# Nanobody variants against a Ruminococcus Knr4/Smi1-like protein

The target is a Knr4/Smi1-like domain-containing protein from Ruminococcus.

Target sequence: MYNMKERIEHIKAVQDNWMQSEFASPATDSQIEAFEKTANVIIPESYKVFLRLSNGAELFGGDCKLYSADMNVKFRINYDFSNGSVPDELLILGFYNSQHICFDKRYDSFIFYEYEDYDDISEECLMFSDFYEVLDYITDIATT

Starting nanobody, numbered sequentially along the chain: EVQLVESGGGLVQAGGSLRLSCVASGINIRFHQMAWYRQPPGNERDWVATILYRGTKYADSVKGRFTVSRDNAKNTLYLQMNSLEPEDTATYYCWDRQNKIWGQGTLVTVSS

Structure prediction before any mutation:
């Protein structure tokens, strides 16, 4: 099993001229806590592990954006590029192509959400048990 | 064109086993969340099992008896059905979640 640092290093190693990835400075625990308080959210632990290594990222030429624990940037956790169409029970962590990368608080799981999944969020969406799996999925499809 | 073709259905006695196959074309099932559903005669389509990128989920009624799996090299989804009961009688459908495409179905009849 790879840890989060090993996953980030793998992504850096597999990128090419057309699909470069960019990572940010690590977030401190104080920054994450301040963000949670100010934004009134609880960030899942597996995503916090990522934030402590990179406070947001843009992966594979921009196909994926992972949001920051930073109220001063546009692409911060819970930013909704679909102008409010994501249900309140979902915490928005980024996007993959046209889909929101979300954490579903009700089922303690990560999902990719698209606005047409309106009626049954958990049964209509791709589902992952933690953020490690989300990152592995995105990397696997990008390098295949 | 995405297509899903189920096979392996038939008549089996209670307590028996069957393995259903769903051959996919036009997608790489390795990256798709796929599912089996079944429609008992005169009833609505019911969820049976889902295969995730990593892991599986099962309806309570089939847990421990049915196993969903895939062979990425053959681009094929499987449903191994053991300890079959008459209540398992249904047309079984393969579902690709990303494309929202159903297969044509394969009929399973479990006799007493």
């Amino acid at each position: 099993m790879y840890n989060m640092k090993e996953r980030i290093e793998h992504i850096k190693a597999v990128q090419d001229n057309w699909m470069q990835s960019e990572f940010a400075s690590p977030a401190t625990d104080s920054q994450i806590e301040a963000f949670e308080k100010t934004a009134n959210v609880i960030i899942p632990e597996s995503y916090k592990v990522f934030l402590r290594l990179s406070n947001g990222a843009e992966l594979f030429g921009g196909d994926c954006k992972l949001y920051s624990a930073d109220m001063n940037v546009k692409f911060r956790i819970n930013y909704d590029f679909s102008n409010g169409s994501v249900p309140d029970e979902l915490l928005i962590l980024g996007f993959y192509n046209s889909q929101h990368i979300c954490f579903d608080k009700r089922y303690d799981s990560f999902i990719f959400y698209e606005y047409e999944d309106y009626d049954d969020i958990s049964e209509e969406c791709l589902m992952f048990s933690d953020f490690y799996e989300v990152l592995d999925y995105i990397t696997d499809i990008a390098t295949t | 064109e995405v297509q899903l073709v189920e096979s392996g259905g038939g008549l089996v006695q209670a307590g028996g086993s069957l393995r259903l196959s769903c051959v996919a074309s036009g997608i790489n099932i390795r990256f798709h969340q796929m599912a089996w559903y079944r429609q008992p005669p005169g009833n609505e389509r019911d969820w049976v099992a889902t295969i995730l990128y990593r892991g599986t989920k099962y309806a309570d009624s089939v847990k421990g008896r049915f196993t969903v799996s895939r062979d990425n090299a053959k681009n094929t989804l499987y449903l191994q059905m053991n300890s079959l009961e008459p209540e398992d009688t249904a047309t079984y459908y393969c579902w690709d979640r990303q494309n929202k495409i159903w297969g044509q179905g394969t009929l399973v009849t479990v006799s007493s």

Every structure and binding outcome here comes from prediction, with nothing measured.

1. The binder takes three replacements: F to D at position 31 in CDR1, and L to R at 52 and Y to S at 53 in CDR2. In silico, affinity falls far below that of the starting design, which remains the incumbent. The variant has no reliable docking arrangement, so only the old contacts can guide us. F31 lies against target Y137, D140, I141 and T144, L52 against M127, and Y53 against F128, E133, D136, Y137 and D140. Removing so much nonpolar surface, while putting a carboxylate near target D140, is plausibly too costly.

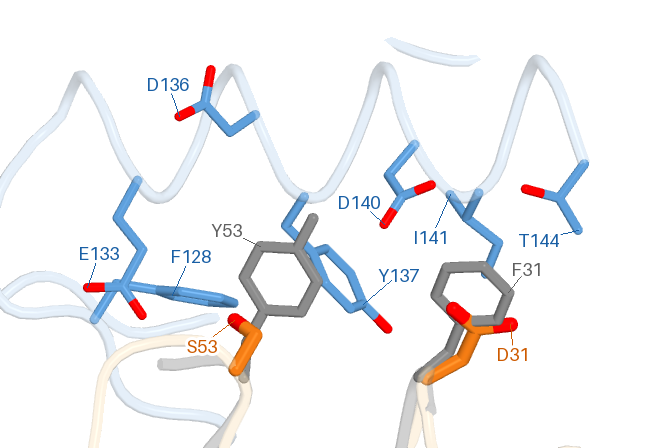
F to D at 31 and Y to S at 53, laid onto the earlier pose near target F128, Y137 and D140, with old side chains gray, new ones orange and target residues blue. Dashes in these pictures mark polar contacts in a single prediction; the description keeps to bonds found in a majority of the models.

2. F to Q at position 31 and R to Q at 54, versus the incumbent: a large predicted binding advantage to the incumbent. The model cannot place this variant with confidence. Binder R54 forms a salt bridge with target D136, though it also sits near the like-charged R7. Glutamine supplies neither that ion pair nor the flat ring of F31, and either loss could matter.

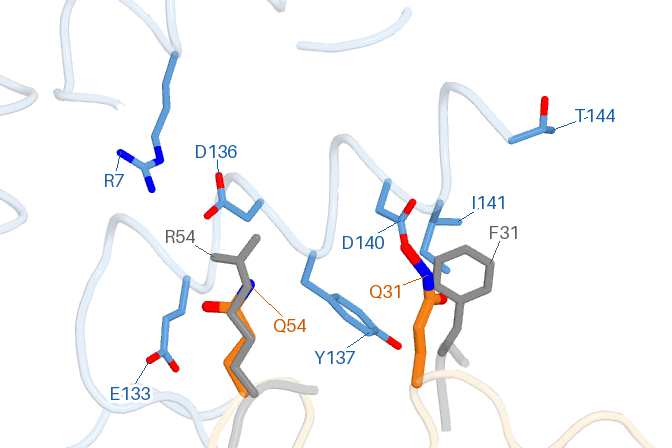
R to Q at 54 and F to Q at 31, with target R7, D136, Y137 and I141.

3. Following L to E at position 52 and R to Y at 54, predicted affinity turns out much lower. No dependable pose emerges. The leucine that rests on target M127 becomes an acid, and the arginine paired with D136 becomes neutral. Both shift CDR2 toward negative charge, which probably suits this acidic surface poorly.

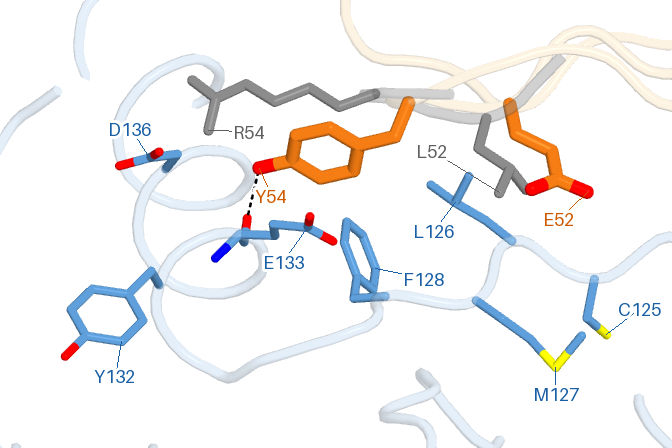
R to Y at 54 and L to E at 52, with target M127, F128, E133 and D136.

4. Carrying R to H at position 30 and Q to R at 33, the nanobody is predicted to be a far weaker binder than the incumbent. Its placement is uncertain. In the incumbent, R30 pairs with target D140 and Q33 hydrogen-bonds to the backbone of C125. Histidine is shorter than arginine and mostly uncharged, while an arginine at 33 may be too long to keep that backbone bond.

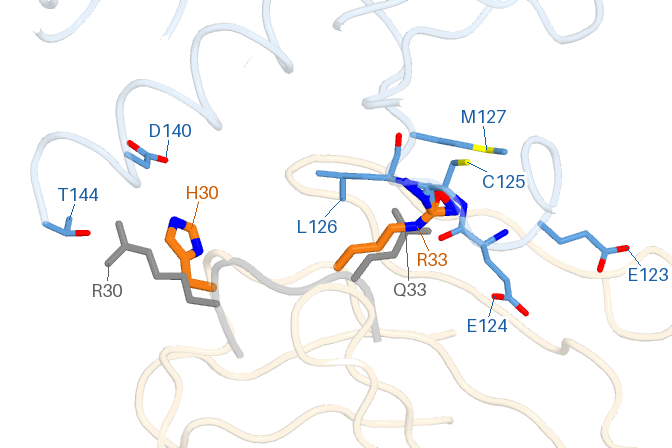
Q to R at 33 and R to H at 30, with target C125, D140 and T144.

5. With Y to W at position 53 and G to N at 55, computed affinity improves over the incumbent. W53 preserves the tyrosine's packing on target F128, D136 and Y137 and its hydrogen bond to D140. Glycine made no lasting contact, whereas the N55 amide bonds to both E133 and the M127 backbone. Binder L52 now also reaches F128 and Y137, T50 meets M127, and R54 gives up E133 but escapes R7. The whole loop seems better seated, though the two contributions cannot be separated. This variant becomes the incumbent.

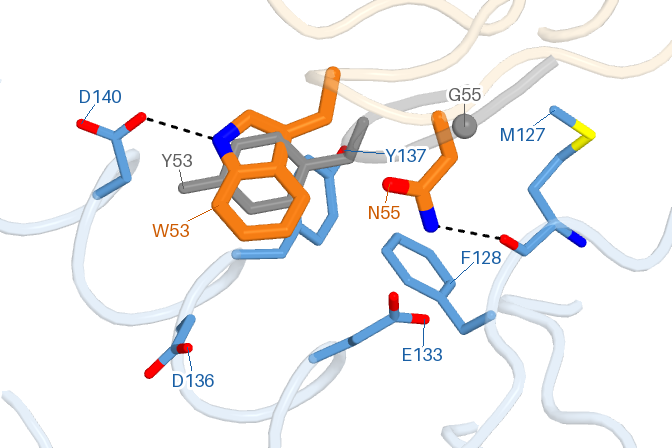
Y to W at 53 and G to N at 55, with target M127, F128, E133, Y137 and D140.

6. R to N at position 30, W to Y at 53 and T to Y at 56, versus the incumbent: the modelled binding advantage goes to the incumbent. N30 loses the arginine's salt bridge to target D140 and its contact with T144, and binder Q33 loses its bond to the C125 backbone. Y53 still packs well and bonds to D140, while Y56, like the threonine, only grazes M127. The CDR1 losses may explain the decline, despite a new bridge from binder R54 to D140.

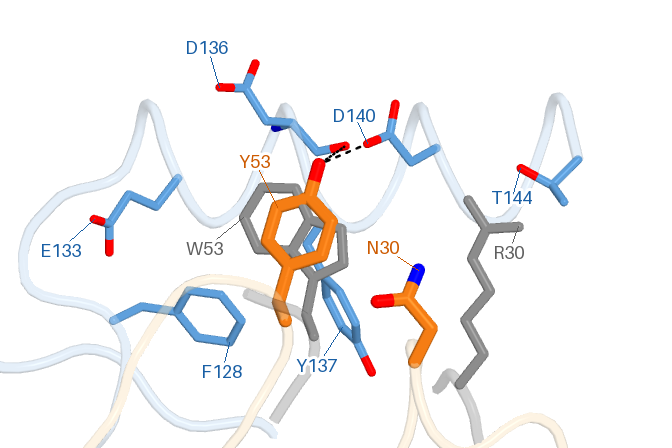
W to Y at 53 and R to N at 30, with target F128, D136, Y137, D140 and T144.

7. After N to P at position 28 and F to W at 31, predicted affinity comes out higher. Neither residue at 28 holds a contact with the target. W31 keeps the backbone hydrogen bond to target Y137 and packs on D140, I141 and now T144, but it loses the packing on Y137, and binder R30 lets go of D140. These contacts do not clearly explain the gain; the broader ring may cover the helix better, or proline may stiffen CDR1. Both replacements carry forward.

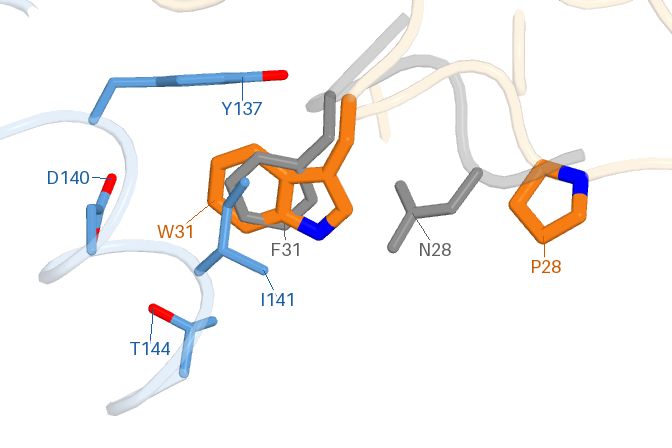
F to W at 31 and N to P at 28, with target Y137, D140, I141 and T144.

8. Bearing T to P at position 50, I to V at 51 and L to H at 52, the nanobody is expected to bind much more weakly than the incumbent. The prediction settles on no trustworthy complex. Binder T50 bonds to the backbone of target E124, I51 merely brushes M127, and L52 nestles among M127, F128 and Y137. Proline cannot donate a hydrogen bond and may distort the strand, and histidine brings polarity into a greasy site.

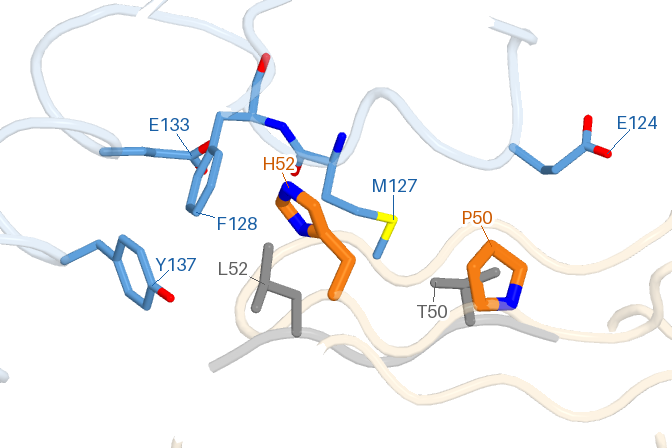
L to H at 52 and T to P at 50, laid onto the earlier pose near target E124, M127, F128 and Y137.

9. With I to V at position 51 and L to F at 52, affinity in silico declines sharply relative to the incumbent. F52 keeps target F128 and Y137 but trades M127 for L126, which V51 only skims. Binder Q33 gains contacts with L126 and Y37 with E124, yet T50 leaves M127 and N55 loses both hydrogen bonds. The larger ring probably pushes CDR2 out of register, suggesting that hydrophobicity alone is not enough at 52.

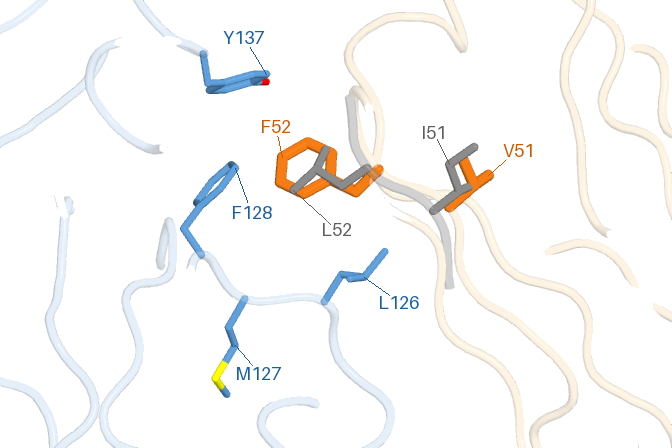
L to F at 52 and I to V at 51, with target L126, M127, F128 and Y137.

10. R to H at position 30, W to N at 31 and L to Y at 52, versus the incumbent: predicted binding favors the incumbent by a wide margin. No convincing binding mode is found. R30 has little contact to lose in this incumbent, so suspicion falls on the other two. Asparagine cannot cover target I141 and T144 as tryptophan does, and tyrosine puts another bulky ring at 52.

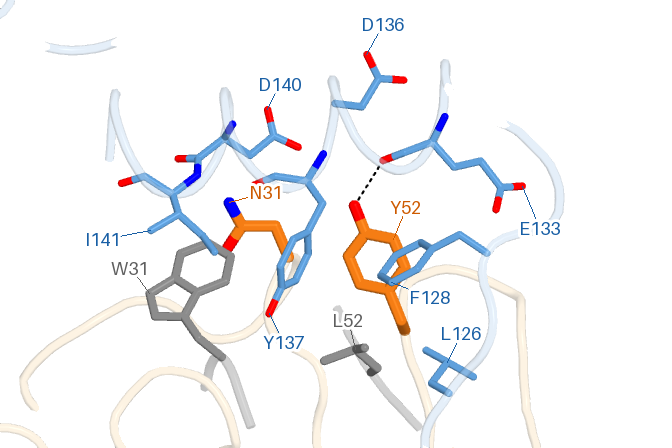
L to Y at 52 and W to N at 31, with target F128, Y137, D140 and I141.

11. Following P to N at position 28, W to F at 31 and N to H at 55, modelled affinity turns out far lower. The pose is unresolved. The first two replacements simply restore variant 5, which docks with defined contacts, so H55 is the only difference from that design. The imidazole presumably cannot reproduce the way asparagine links target E133 and the M127 backbone.

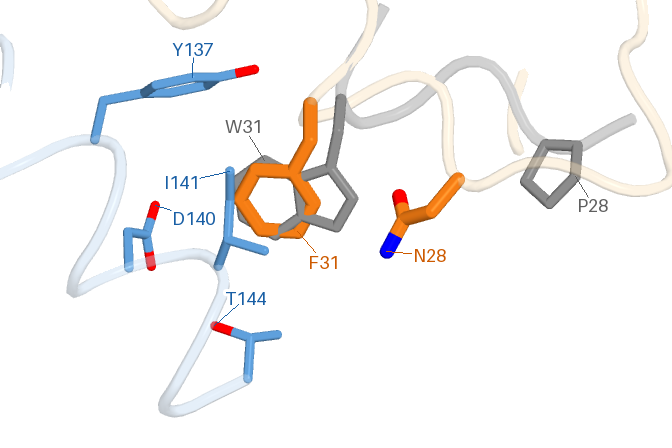
W to F at 31 and P to N at 28, with target Y137, D140, I141 and T144.

12. Carrying I to V at position 29, H to D at 32 and, in CDR3, N to S at 99, the nanobody is predicted to be a stronger binder than the incumbent. None of these positions holds a stable target contact before or after. Nearby, binder R30 regains its salt bridge to target D140, and W31 exchanges packing on D140 for a hydrogen bond. Binder W53 loses its packing on F128, as does K100 on D117. The benefit looks indirect, perhaps through loop shape, and belongs to the set as a whole. This is the new incumbent.

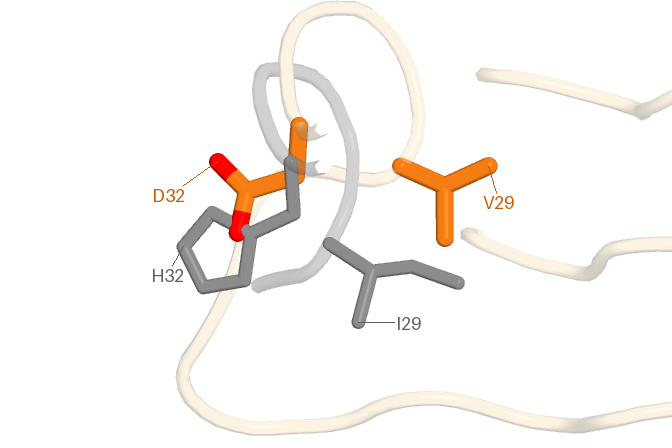
I to V at 29 and H to D at 32, with no target residue near enough to be drawn.

13. With R to S at position 30, I to W at 51 and K to Y at 100, computed affinity drops far below the incumbent's. The variant cannot be docked reliably. Two salt bridges become impossible, binder R30 to target D140 and binder K100 to target D117. Position 51 hardly meets the target and probably faces the nanobody core, where tryptophan could be disruptive.

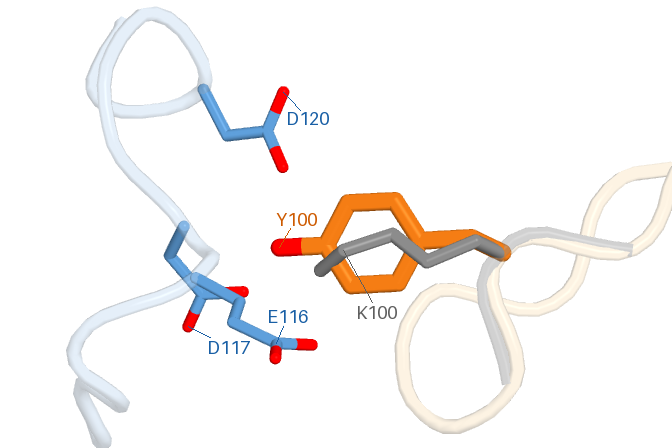
K to Y at 100, laid onto the earlier pose near target E116, D117 and D120.

14. R to K at position 30, W to F at 31 and Q to N at 33, versus the incumbent: a large advantage in predicted binding to the incumbent. K30 keeps the bridge to target D140, and F31 packs much as tryptophan does but lacks its hydrogen bond to D140. N33, one methylene shorter than glutamine, no longer bonds to the C125 backbone. Binder R97 also loses target I111 and F112, while gaining packing on C125. Conservative replacements can apparently be costly when they remove specific hydrogen bonds.

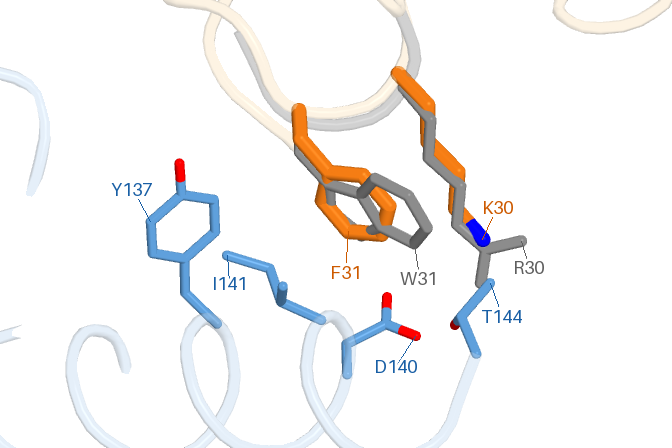
W to F at 31 and R to K at 30, with target Y137, D140, I141 and T144.

15. After R to Y at position 30 and N to I at 55, predicted affinity is much lower. Y30 makes only glancing contact with target D140 in place of a salt bridge. I55 packs against M127, F128 and E133, but its side chain cannot make the asparagine's hydrogen bonds. Binder W31 and T50 also lose their bonds to D140 and the E124 backbone. Extra packing and a bridge from binder R54 to D140 seem not to repay those losses.

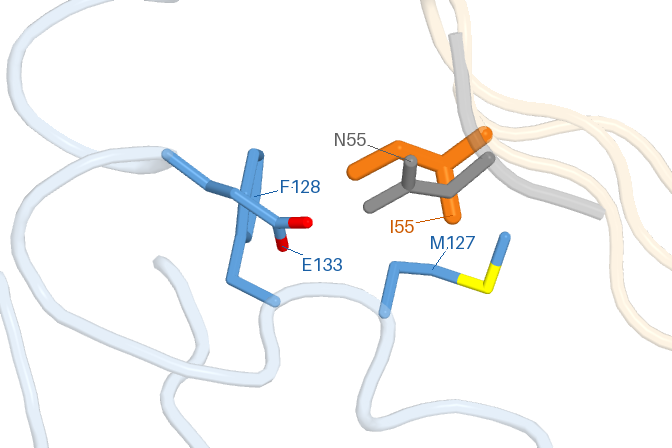
N to I at 55, with target M127, F128 and E133.

The best design is variant 12, which combines the replacements of variants 5, 7 and 12. It has a confidently modelled interface and is predicted to bind far better than the start.

Final sequence: EVQLVESGGGLVQAGGSLRLSCVASGIPVRWDQMAWYRQPPGNERDWVATILWRNTKYADSVKGRFTVSRDNAKNTLYLQMNSLEPEDTATYYCWDRQSKIWGQGTLVTVSS

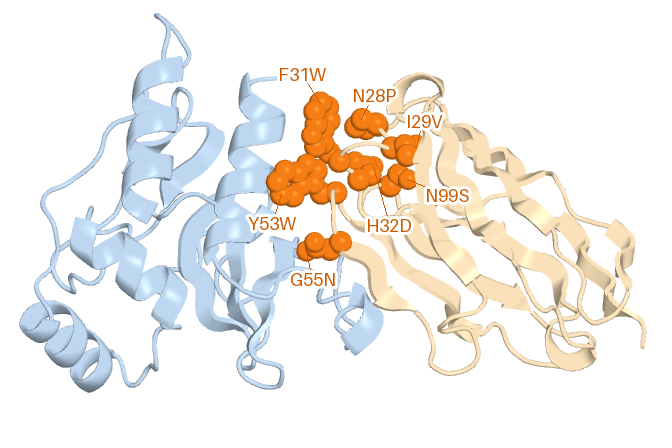
The final complex, with the target pale blue, the binder pale orange and side chains that differ from the start as orange spheres.

The predictions favor a binder that covers the target's nonpolar M127, F128, Y137 and I141 while satisfying the acids and exposed backbone around them. Binder positions 31 and 53 suit aromatic rings, with tryptophans in the best design that both pack and hydrogen-bond to target D140. Position 52 suits leucine; every variant with a charged, polar or aromatic residue there fares much worse, although always alongside other replacements.

Around that core, the models favor hydrogen bonders of the right length: binder N55 for target E133 and the M127 backbone, Q33 for the C125 backbone and T50 for the E124 backbone. Binder K57 adds backbone bonds to target E123 and L126, and framework W47 rests on E124. Positive side chains complement the acids, with binder R30 at target D140, and R97 and K100 at D117, though variant 7 improves even without the R30 bridge.

The predictions argue against small or polar residues at 31, extra bulk at 52, histidine or isoleucine at 55, and giving up several polar anchors at once. Loop positions that do not touch the target may still be worth varying.